# Shaping a nanobody against a metallo-beta-lactamase domain protein

The surface that this nanobody covers is a stretch of beta strands and neighbouring loops on a metallo-beta-lactamase domain-containing protein from the Terrabacteria group.

Target sequence: MANELSGNVKPIAPGDRIEAAGIKIEAVPAYNTVESRLEAHPQRNRWVGYVLELGGRTYYHAGDTDHLPELERLRSEVAFVPIGGTFTMDADEAAGLVKKISPKVAVPMHYGFVVGSKTDAQRFKKAARPVEVAILTPTNAFKQ

Starting nanobody: EVQLVESGGGLVQAGGSLRLSCVASGINISNQLLAWYRQPPGNERDWVATIIGPLPLYADSVKGRFTVSRDNAKNTLYLQMNSLEPEDTATYYCWDLDNNIWGQGTLVTVSS

Modelled complex:
Amino acid sequence: MANELSGNVKPIAPGDRIEAAGIKIEAVPAYNTVESRLEAHPQRNRWVGYVLELGGRTYYHAGDTDHLPELERLRSEVAFVPIGGTFTMDADEAAGLVKKISPKVAVPMHYGFVVGSKTDAQRFKKAARPVEVAILTPTNAFKQ
Amino acid sequence: EVQLVESGGGLVQAGGSLRLSCVASGINISNQLLAWYRQPPGNERDWVATIIGPLPLYADSVKGRFTVSRDNAKNTLYLQMNSLEPEDTATYYCWDLDNNIWGQGTLVTVSS
Repeated sequence: MANELSGNVKPIAPGDRIEAAGIKIEAVPAYNTVESRLEAHPQRNRWVGYVLELGGRTYYHAGDTDHLPELERLRSEVAFVPIGGTFTMDADEAAGLVKKISPKVAVPMHYGFVVGSKTDAQRFKKAARPVEVAILTPTNAFKQ
Repeated sequence: EVQLVESGGGLVQAGGSLRLSCVASGINISNQLLAWYRQPPGNERDWVATIIGPLPLYADSVKGRFTVSRDNAKNTLYLQMNSLEPEDTATYYCWDLDNNIWGQGTLVTVSS
């Protein structure tokens, strides 16, 4: 049986919901509001972050976004937020968002073009207190 | 146009290992939400593993035996399957959540 997914590919947009065996997904807005980076992720593009339910737990993946008021109502057990600063929130801005969401654990993304720039991730950890922050090492994808 | 092509399936004895690949084209898989699903014969498609940013997540039935990873330079998602059991027999699919696209699948058969 061919499923409806094979012939009708459309980009997911804010407000969309997808349910597939064992995973529930809600798309949420992701865009910039800070003047200096507005055009990196403009609201008119309707790009998204995600709230996922997997294995009885909830995860928020912010995508590339500033701190939007509509994100403050999100609740998740784990939140992945950008802290890069140039095209997205910096560490202090992201800390403000995760304090509003109050996840059990926040995970910084997109920090430092220099991967060893732990200063941004440590700055985020300090600023986000009392929210627990996990600074994760990416899964090694280069095995042959 | 976005395509996902799975490979690496085959026949293997119980206790054996296989590594599945999902090569993407038309997208860059960096920061995409990607998942492995499987469809056992005569059954519905079940979630196997997802990678969210740097975090791998697994269904309880495969934890400790399967490892999901991605190689951004090769634009490829992997599923390393160890300690295979007959109940792991299925067609394995990769799914790109952002574009809502599935691959064609690769058949894994685990003999007892």

Every structure and change in binding here comes from computation, not experiment. Residues are numbered sequentially, without an antibody scheme. All replacements are in the binder, within its loops CDR1 to CDR3, and each mutant is built from and compared with the current lead, the best design so far.

## I to P at position 52, L to F at position 57

The starting design has no reliable placement on the target, so CDR2 residues I52 and L57 have no assignable partners. When these replacements are applied, contact with the target is predicted to weaken. The mutant also lacks a reliable placement, leaving the loss unexplained.

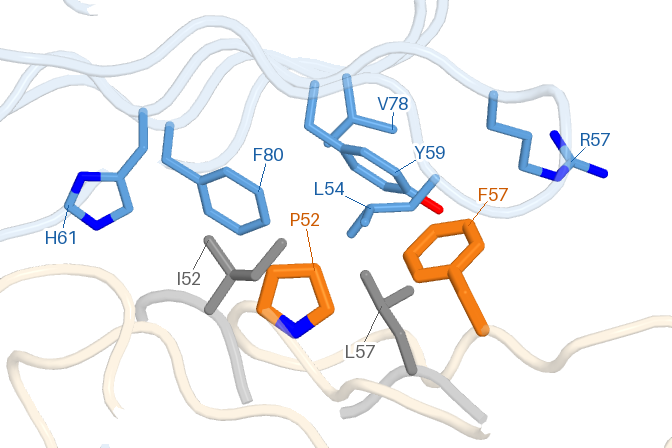
I to P at position 52 and L to F at position 57 near target Y59, H61 and F80, with old side chains gray, new ones orange and target residues blue. The close-ups each come from a single predicted structure, whose polar contacts are dashed; the text counts only contacts that most of the models share.

## P to I at position 56, N to W at position 100

Neither P56 in CDR2 nor N100 in CDR3 has defined contacts. Scoring isoleucine and tryptophan here suggests poorer predicted binding. The complex remains too uncertain to show why.

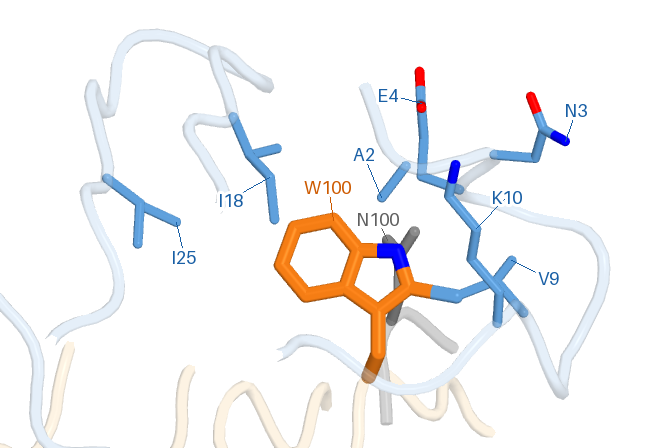
N to W at position 100 near target V9, K10 and I18.

## I to S at position 51, D to Y at position 98

I51 in CDR2 and D98 in CDR3 likewise have no known partners. Under these replacements, computed affinity holds roughly steady. No clear binding mode emerges, and the starting design remains the current lead.

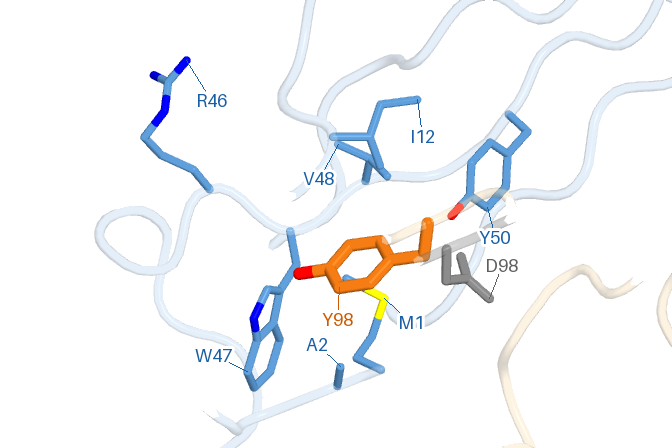
D to Y at position 98 near target I12, V48 and Y50.

## L to F at position 97, D to N at position 98

L97 and D98 are CDR3 neighbours, still without defined contacts. Swapped into the current lead, phenylalanine and asparagine greatly boost predicted binding, and both are carried forward.

The nanobody now settles into place. Its F97 lies against target I12, I18, I25, A27 and Y50, while its N98 forms a backbone-to-backbone hydrogen bond with target I12. A broad aromatic ring plausibly anchors the loop on this nonpolar patch, although removing the neighbouring charge may also help.

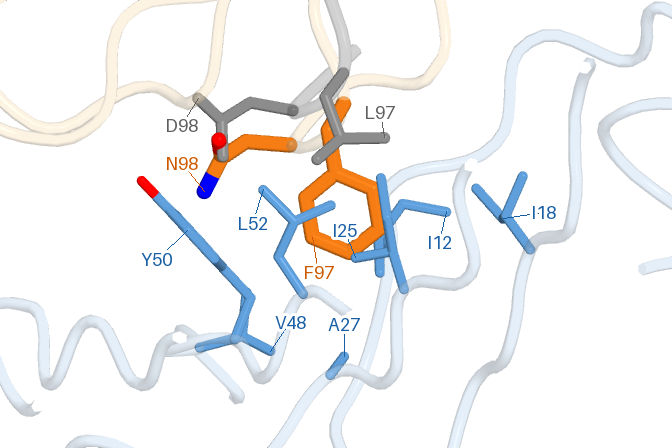
L to F at position 97 and D to N at position 98 near target I12, I18, I25 and Y50.

## N to W at position 31, L to I at position 33

In CDR1, N31 hydrogen-bonds to target D64, and L33 rests on target I25 and Y50. With these replacements, modelled binding weakens. The nanobody sits differently, with W31 against target M109, H110, Y111 and P138, and I33 against target L52, H61 and F80. The new contacts apparently do not repay the loss of the earlier arrangement.

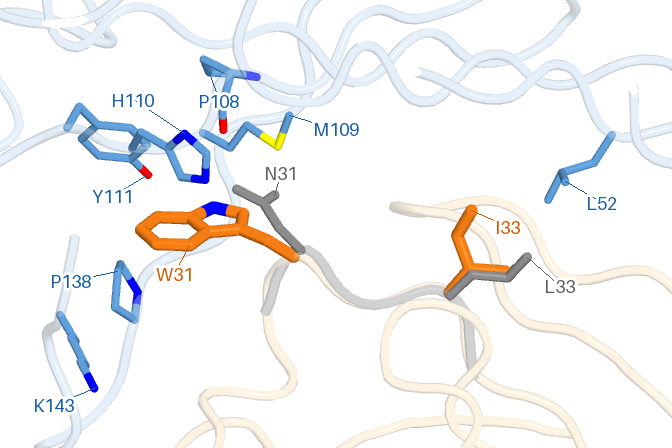
N to W at position 31 and L to I at position 33 near target L52, M109 and Y111, with the old binder laid onto the new pose.

## I to F at position 52, N to L at position 98

Binder I52 touches target Y50, L52, Y59, H61 and F80, and binder N98 bonds to target I12. Scoring this pair suggests poorer predicted binding. F52 adds target Y60 and L98 keeps the backbone bond, so the contacts do not explain the decline.

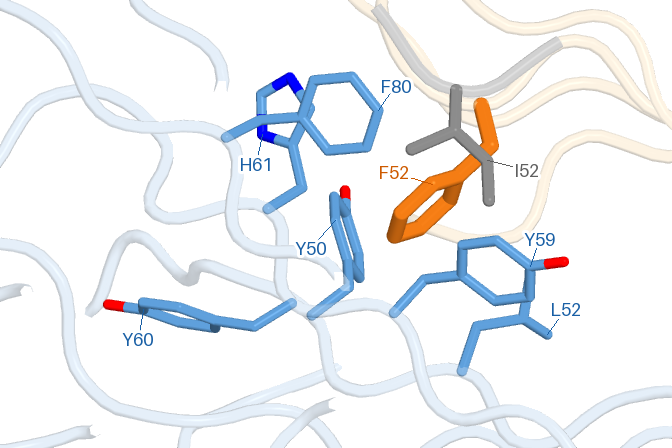
I to F at position 52 near target Y50, Y59, H61 and F80.

## P to S at position 54, I to R at position 101

P54 in CDR2 lies against target F80 and L136, and I101 in CDR3 against target V9. Under these replacements, predicted affinity goes down sharply. The nanobody loses its defined placement, perhaps because polar side chains replace two nonpolar contacts at once.

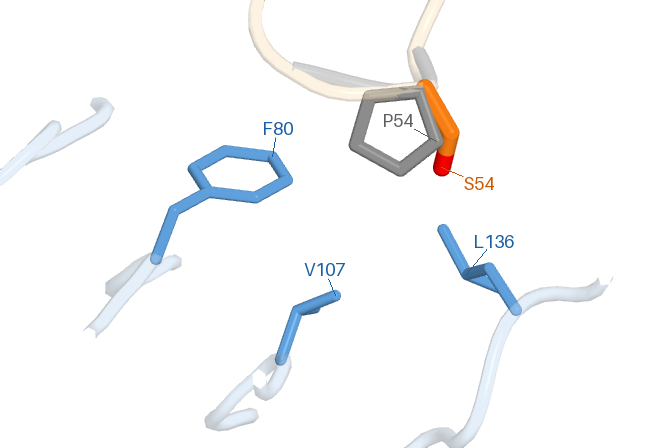
P to S at position 54 near target F80, V107 and L136, with the mutant laid onto the earlier pose.

## N to D at position 28, F to L at position 97

N28 in CDR1 has no stable partner, whereas F97 spans the patch around target I25. Swapped into the current lead, the pair impairs predicted binding. The nanobody shifts, and L97 retains only target I25 and Y50. Leucine probably covers too little of the patch, though the added charge is not tested separately.

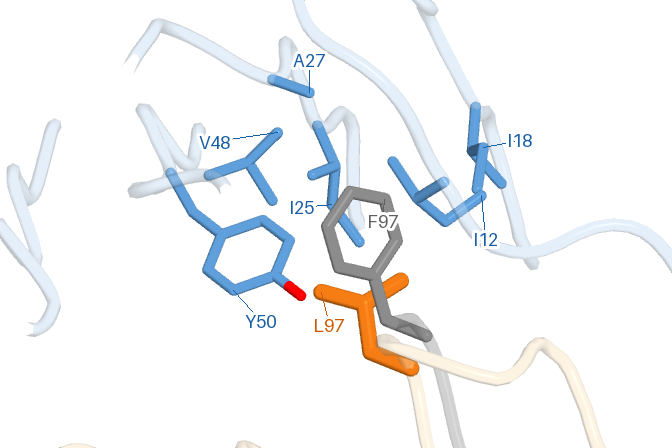
F to L at position 97 near target I12, I18, I25 and Y50.

## L to I at position 57, N to I at position 100

Binder L57 touches target L54 and Y59, and binder N100 touches target I18. When both become isoleucine, binding is expected to weaken greatly. Those contacts survive and I100 adds target I12, but the nanobody shifts. Its W95 leaves target I18 and I25, and its L33 leaves target I25, losses that may outweigh gains elsewhere.

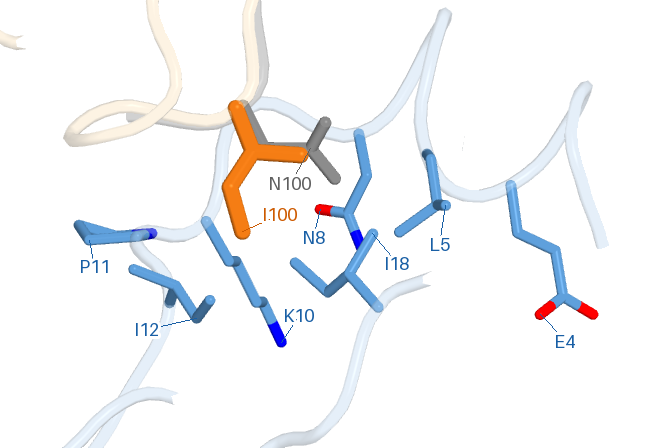
N to I at position 100 near target I12 and I18.

## Q to H at position 32, G to A at position 53

Q32 in CDR1 makes no lasting contact, and G53 in CDR2 only grazes target H61. Scoring histidine and alanine here suggests better predicted binding, and both join the current lead. Their own contacts are unchanged, but a shift brings binder V2 and N99 onto target V9. The benefit may be indirect, perhaps through alanine restricting a flexible loop.

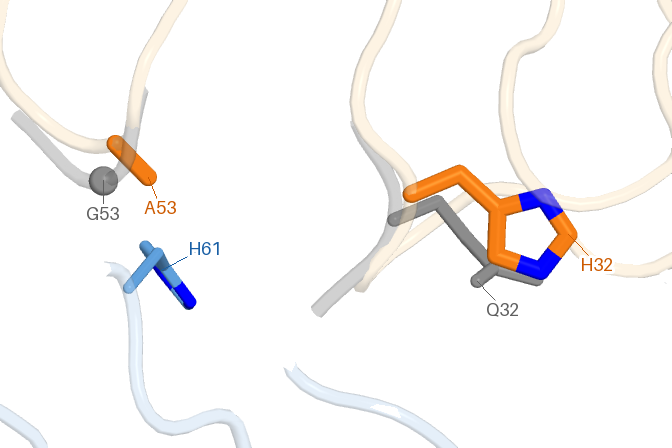
G to A at position 53 and Q to H at position 32, with target H61.

## I to M at position 51, P to L at position 54

Binder I51 has no stable partner, and binder P54 now rests on target F80. Under these replacements, computed affinity goes up, and both are kept. Binder L54 reaches target L136, T137 and P138, while M51 brushes target Y50. The accompanying shift gives up the new contacts with target V9 but lets binder N31 hydrogen-bond to target D64 and H110. Leucine's reach or these bonds could explain the gain.

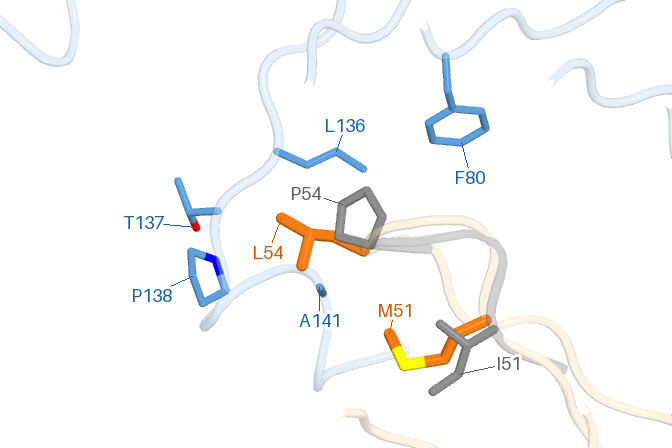
P to L at position 54 and I to M at position 51, with target F80, L136 and P138.

## L to P at position 54, P to T at position 56

Binder L54 lies along target L136 to P138, while binder P56 skims target A141 and Q144. Swapped into the current lead, proline and threonine boost predicted binding and are carried forward.

The restored P54 nestles against target F80, M109 and L136, and both it and T56 form backbone-to-backbone hydrogen bonds with target F142. Binder A53 gains a backbone bond to target H61, and binder N31 trades its earlier bonds for one to target Y50. Proline has no backbone NH to donate, so removing it from position 56 may let CDR2 pair with the target's tail.

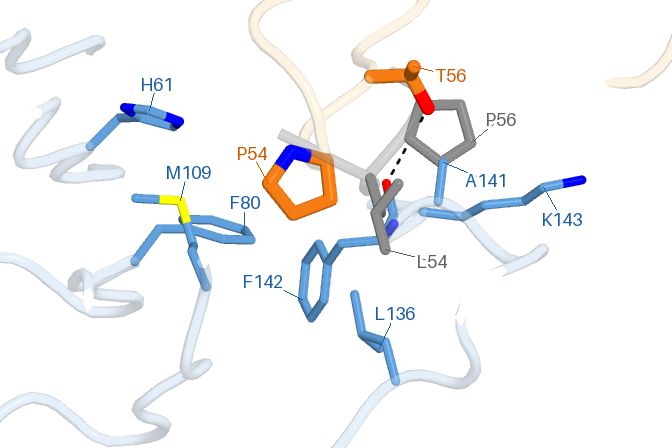
L to P at position 54 and P to T at position 56 near target F80, M109 and F142.

## T to F at position 50, P to Y at position 54

T50 in CDR2 lightly touches target L52, and binder P54 meets target F80, M109 and L136. When both become aromatic, modelled binding weakens greatly. F50 reaches target I23 and I25, and Y54 keeps the bond to target F142, but framework Y37 loses target A20 and A21. The added bulk may prevent the framework from seating.

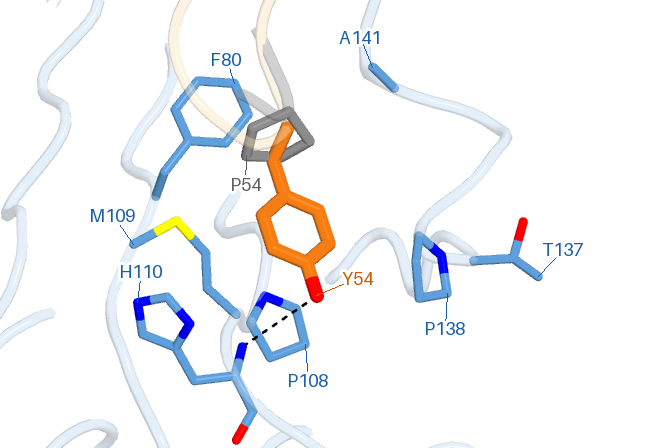
P to Y at position 54 near target F80, M109, H110 and P138.

## L to I at position 57, F to S at position 97

Binder L57 touches target Y59 and Q144, and F97 covers its nonpolar patch. Scoring these replacements suggests poorer predicted binding. I57 contacts target L54 and Y59, while S97 scarcely reaches the patch. Small, polar serine is probably a poor substitute for the ring.

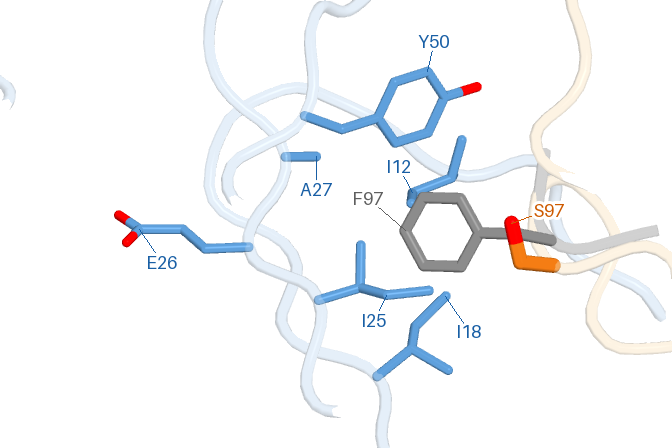
F to S at position 97 near target I12, I18, I25 and Y50.

## P to G at position 54, N to P at position 99

Binder P54 sits against target F80, M109 and L136, and N99 in CDR3 touches target V9. Under these replacements, predicted affinity falls steeply. P99 adds target L5, but G54 merely grazes target L136, and hydrogen bonds to target A20, Y50 and H61 disappear as the nanobody shifts. Glycine likely removes both packing surface and loop stiffness, and the new proline may strain CDR3.

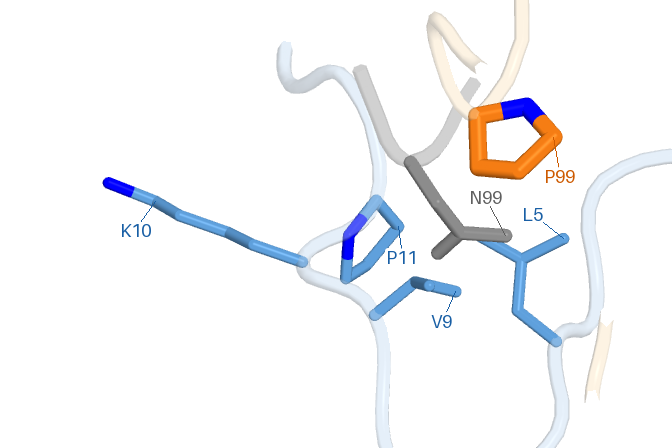
N to P at position 99 near target L5 and V9.

## A to G at position 53, N to D at position 98

Binder A53 hydrogen-bonds to target H61, and binder N98 to target I12 and Y50. Swapped into the current lead, these reversions severely impair predicted binding. D98 keeps its contacts, but G53 loses its bond and binder P54 leaves target L136. A looser CDR2 or a charge beside the nonpolar patch could be responsible.

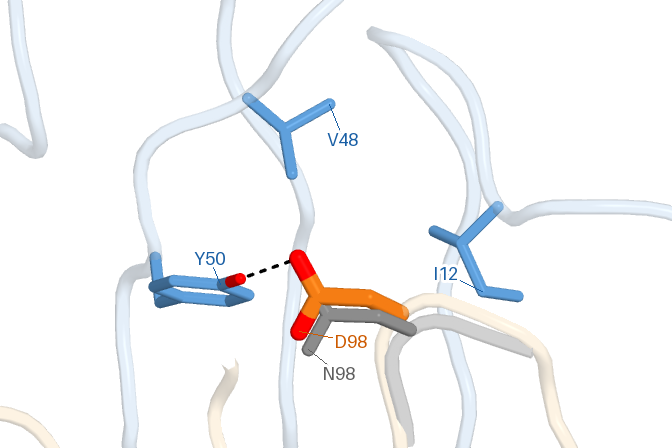
N to D at position 98 near target I12, V48 and Y50.

## H to N at position 32, F to L at position 97

Binder H32 brushes target Y50, and F97 contacts target I12, I18, I25, A27 and Y50. When these replacements are applied, binding is predicted to weaken greatly. N32 keeps its light touch, but L97 misses target A27 and Y50, and binder N31 loses its bond to target Y50. Incomplete coverage of the patch is again a likely contributor.

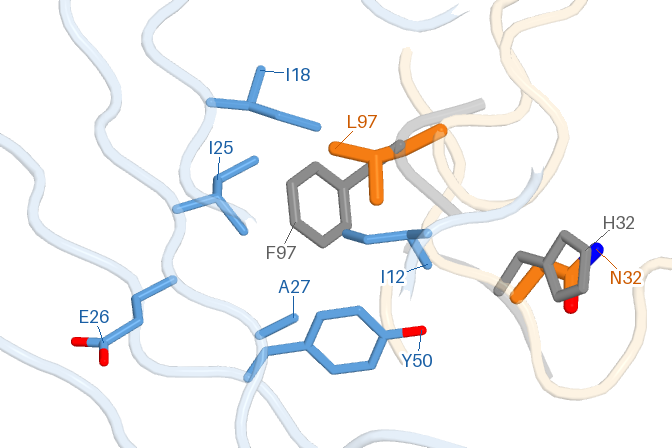
F to L at position 97 and H to N at position 32 near target I25, A27 and Y50.

## What this target wants from a binder

The best design overall is the mutant that introduces T56, and its predicted binding far exceeds that of the start. It differs from the start by H32, M51, A53, T56, F97 and N98.

Final nanobody: EVQLVESGGGLVQAGGSLRLSCVASGINISNHLLAWYRQPPGNERDWVATMIAPLTLYADSVKGRFTVSRDNAKNTLYLQMNSLEPEDTATYYCWDFNNNIWGQGTLVTVSS

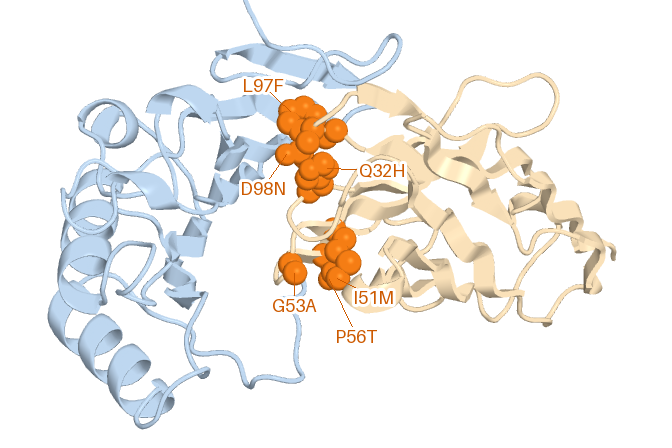
The final complex, with the target pale blue, the binder pale orange and side chains that differ from the start as orange spheres.

The predictions favor two anchoring regions. In CDR3, aromatic F97 covers target I12, I18, I25, A27 and Y50, supported by W95 and by a neutral, hydrogen-bonding N98. In CDR2, they favor alanine at position 53, a nonpolar residue of modest size at 54 (proline in the best design), and a backbone at 56 free to pair with target F142. Binder L33, I52, L55 and L57, with framework Y37 and W47, complete a largely hydrophobic interface.

The predictions disfavor mutants with smaller side chains at position 97, with serine, glycine or tyrosine at 54, or with extra hydrophobic contacts that displace existing ones. Because every mutant carries two replacements, these preferences for single positions remain inferences.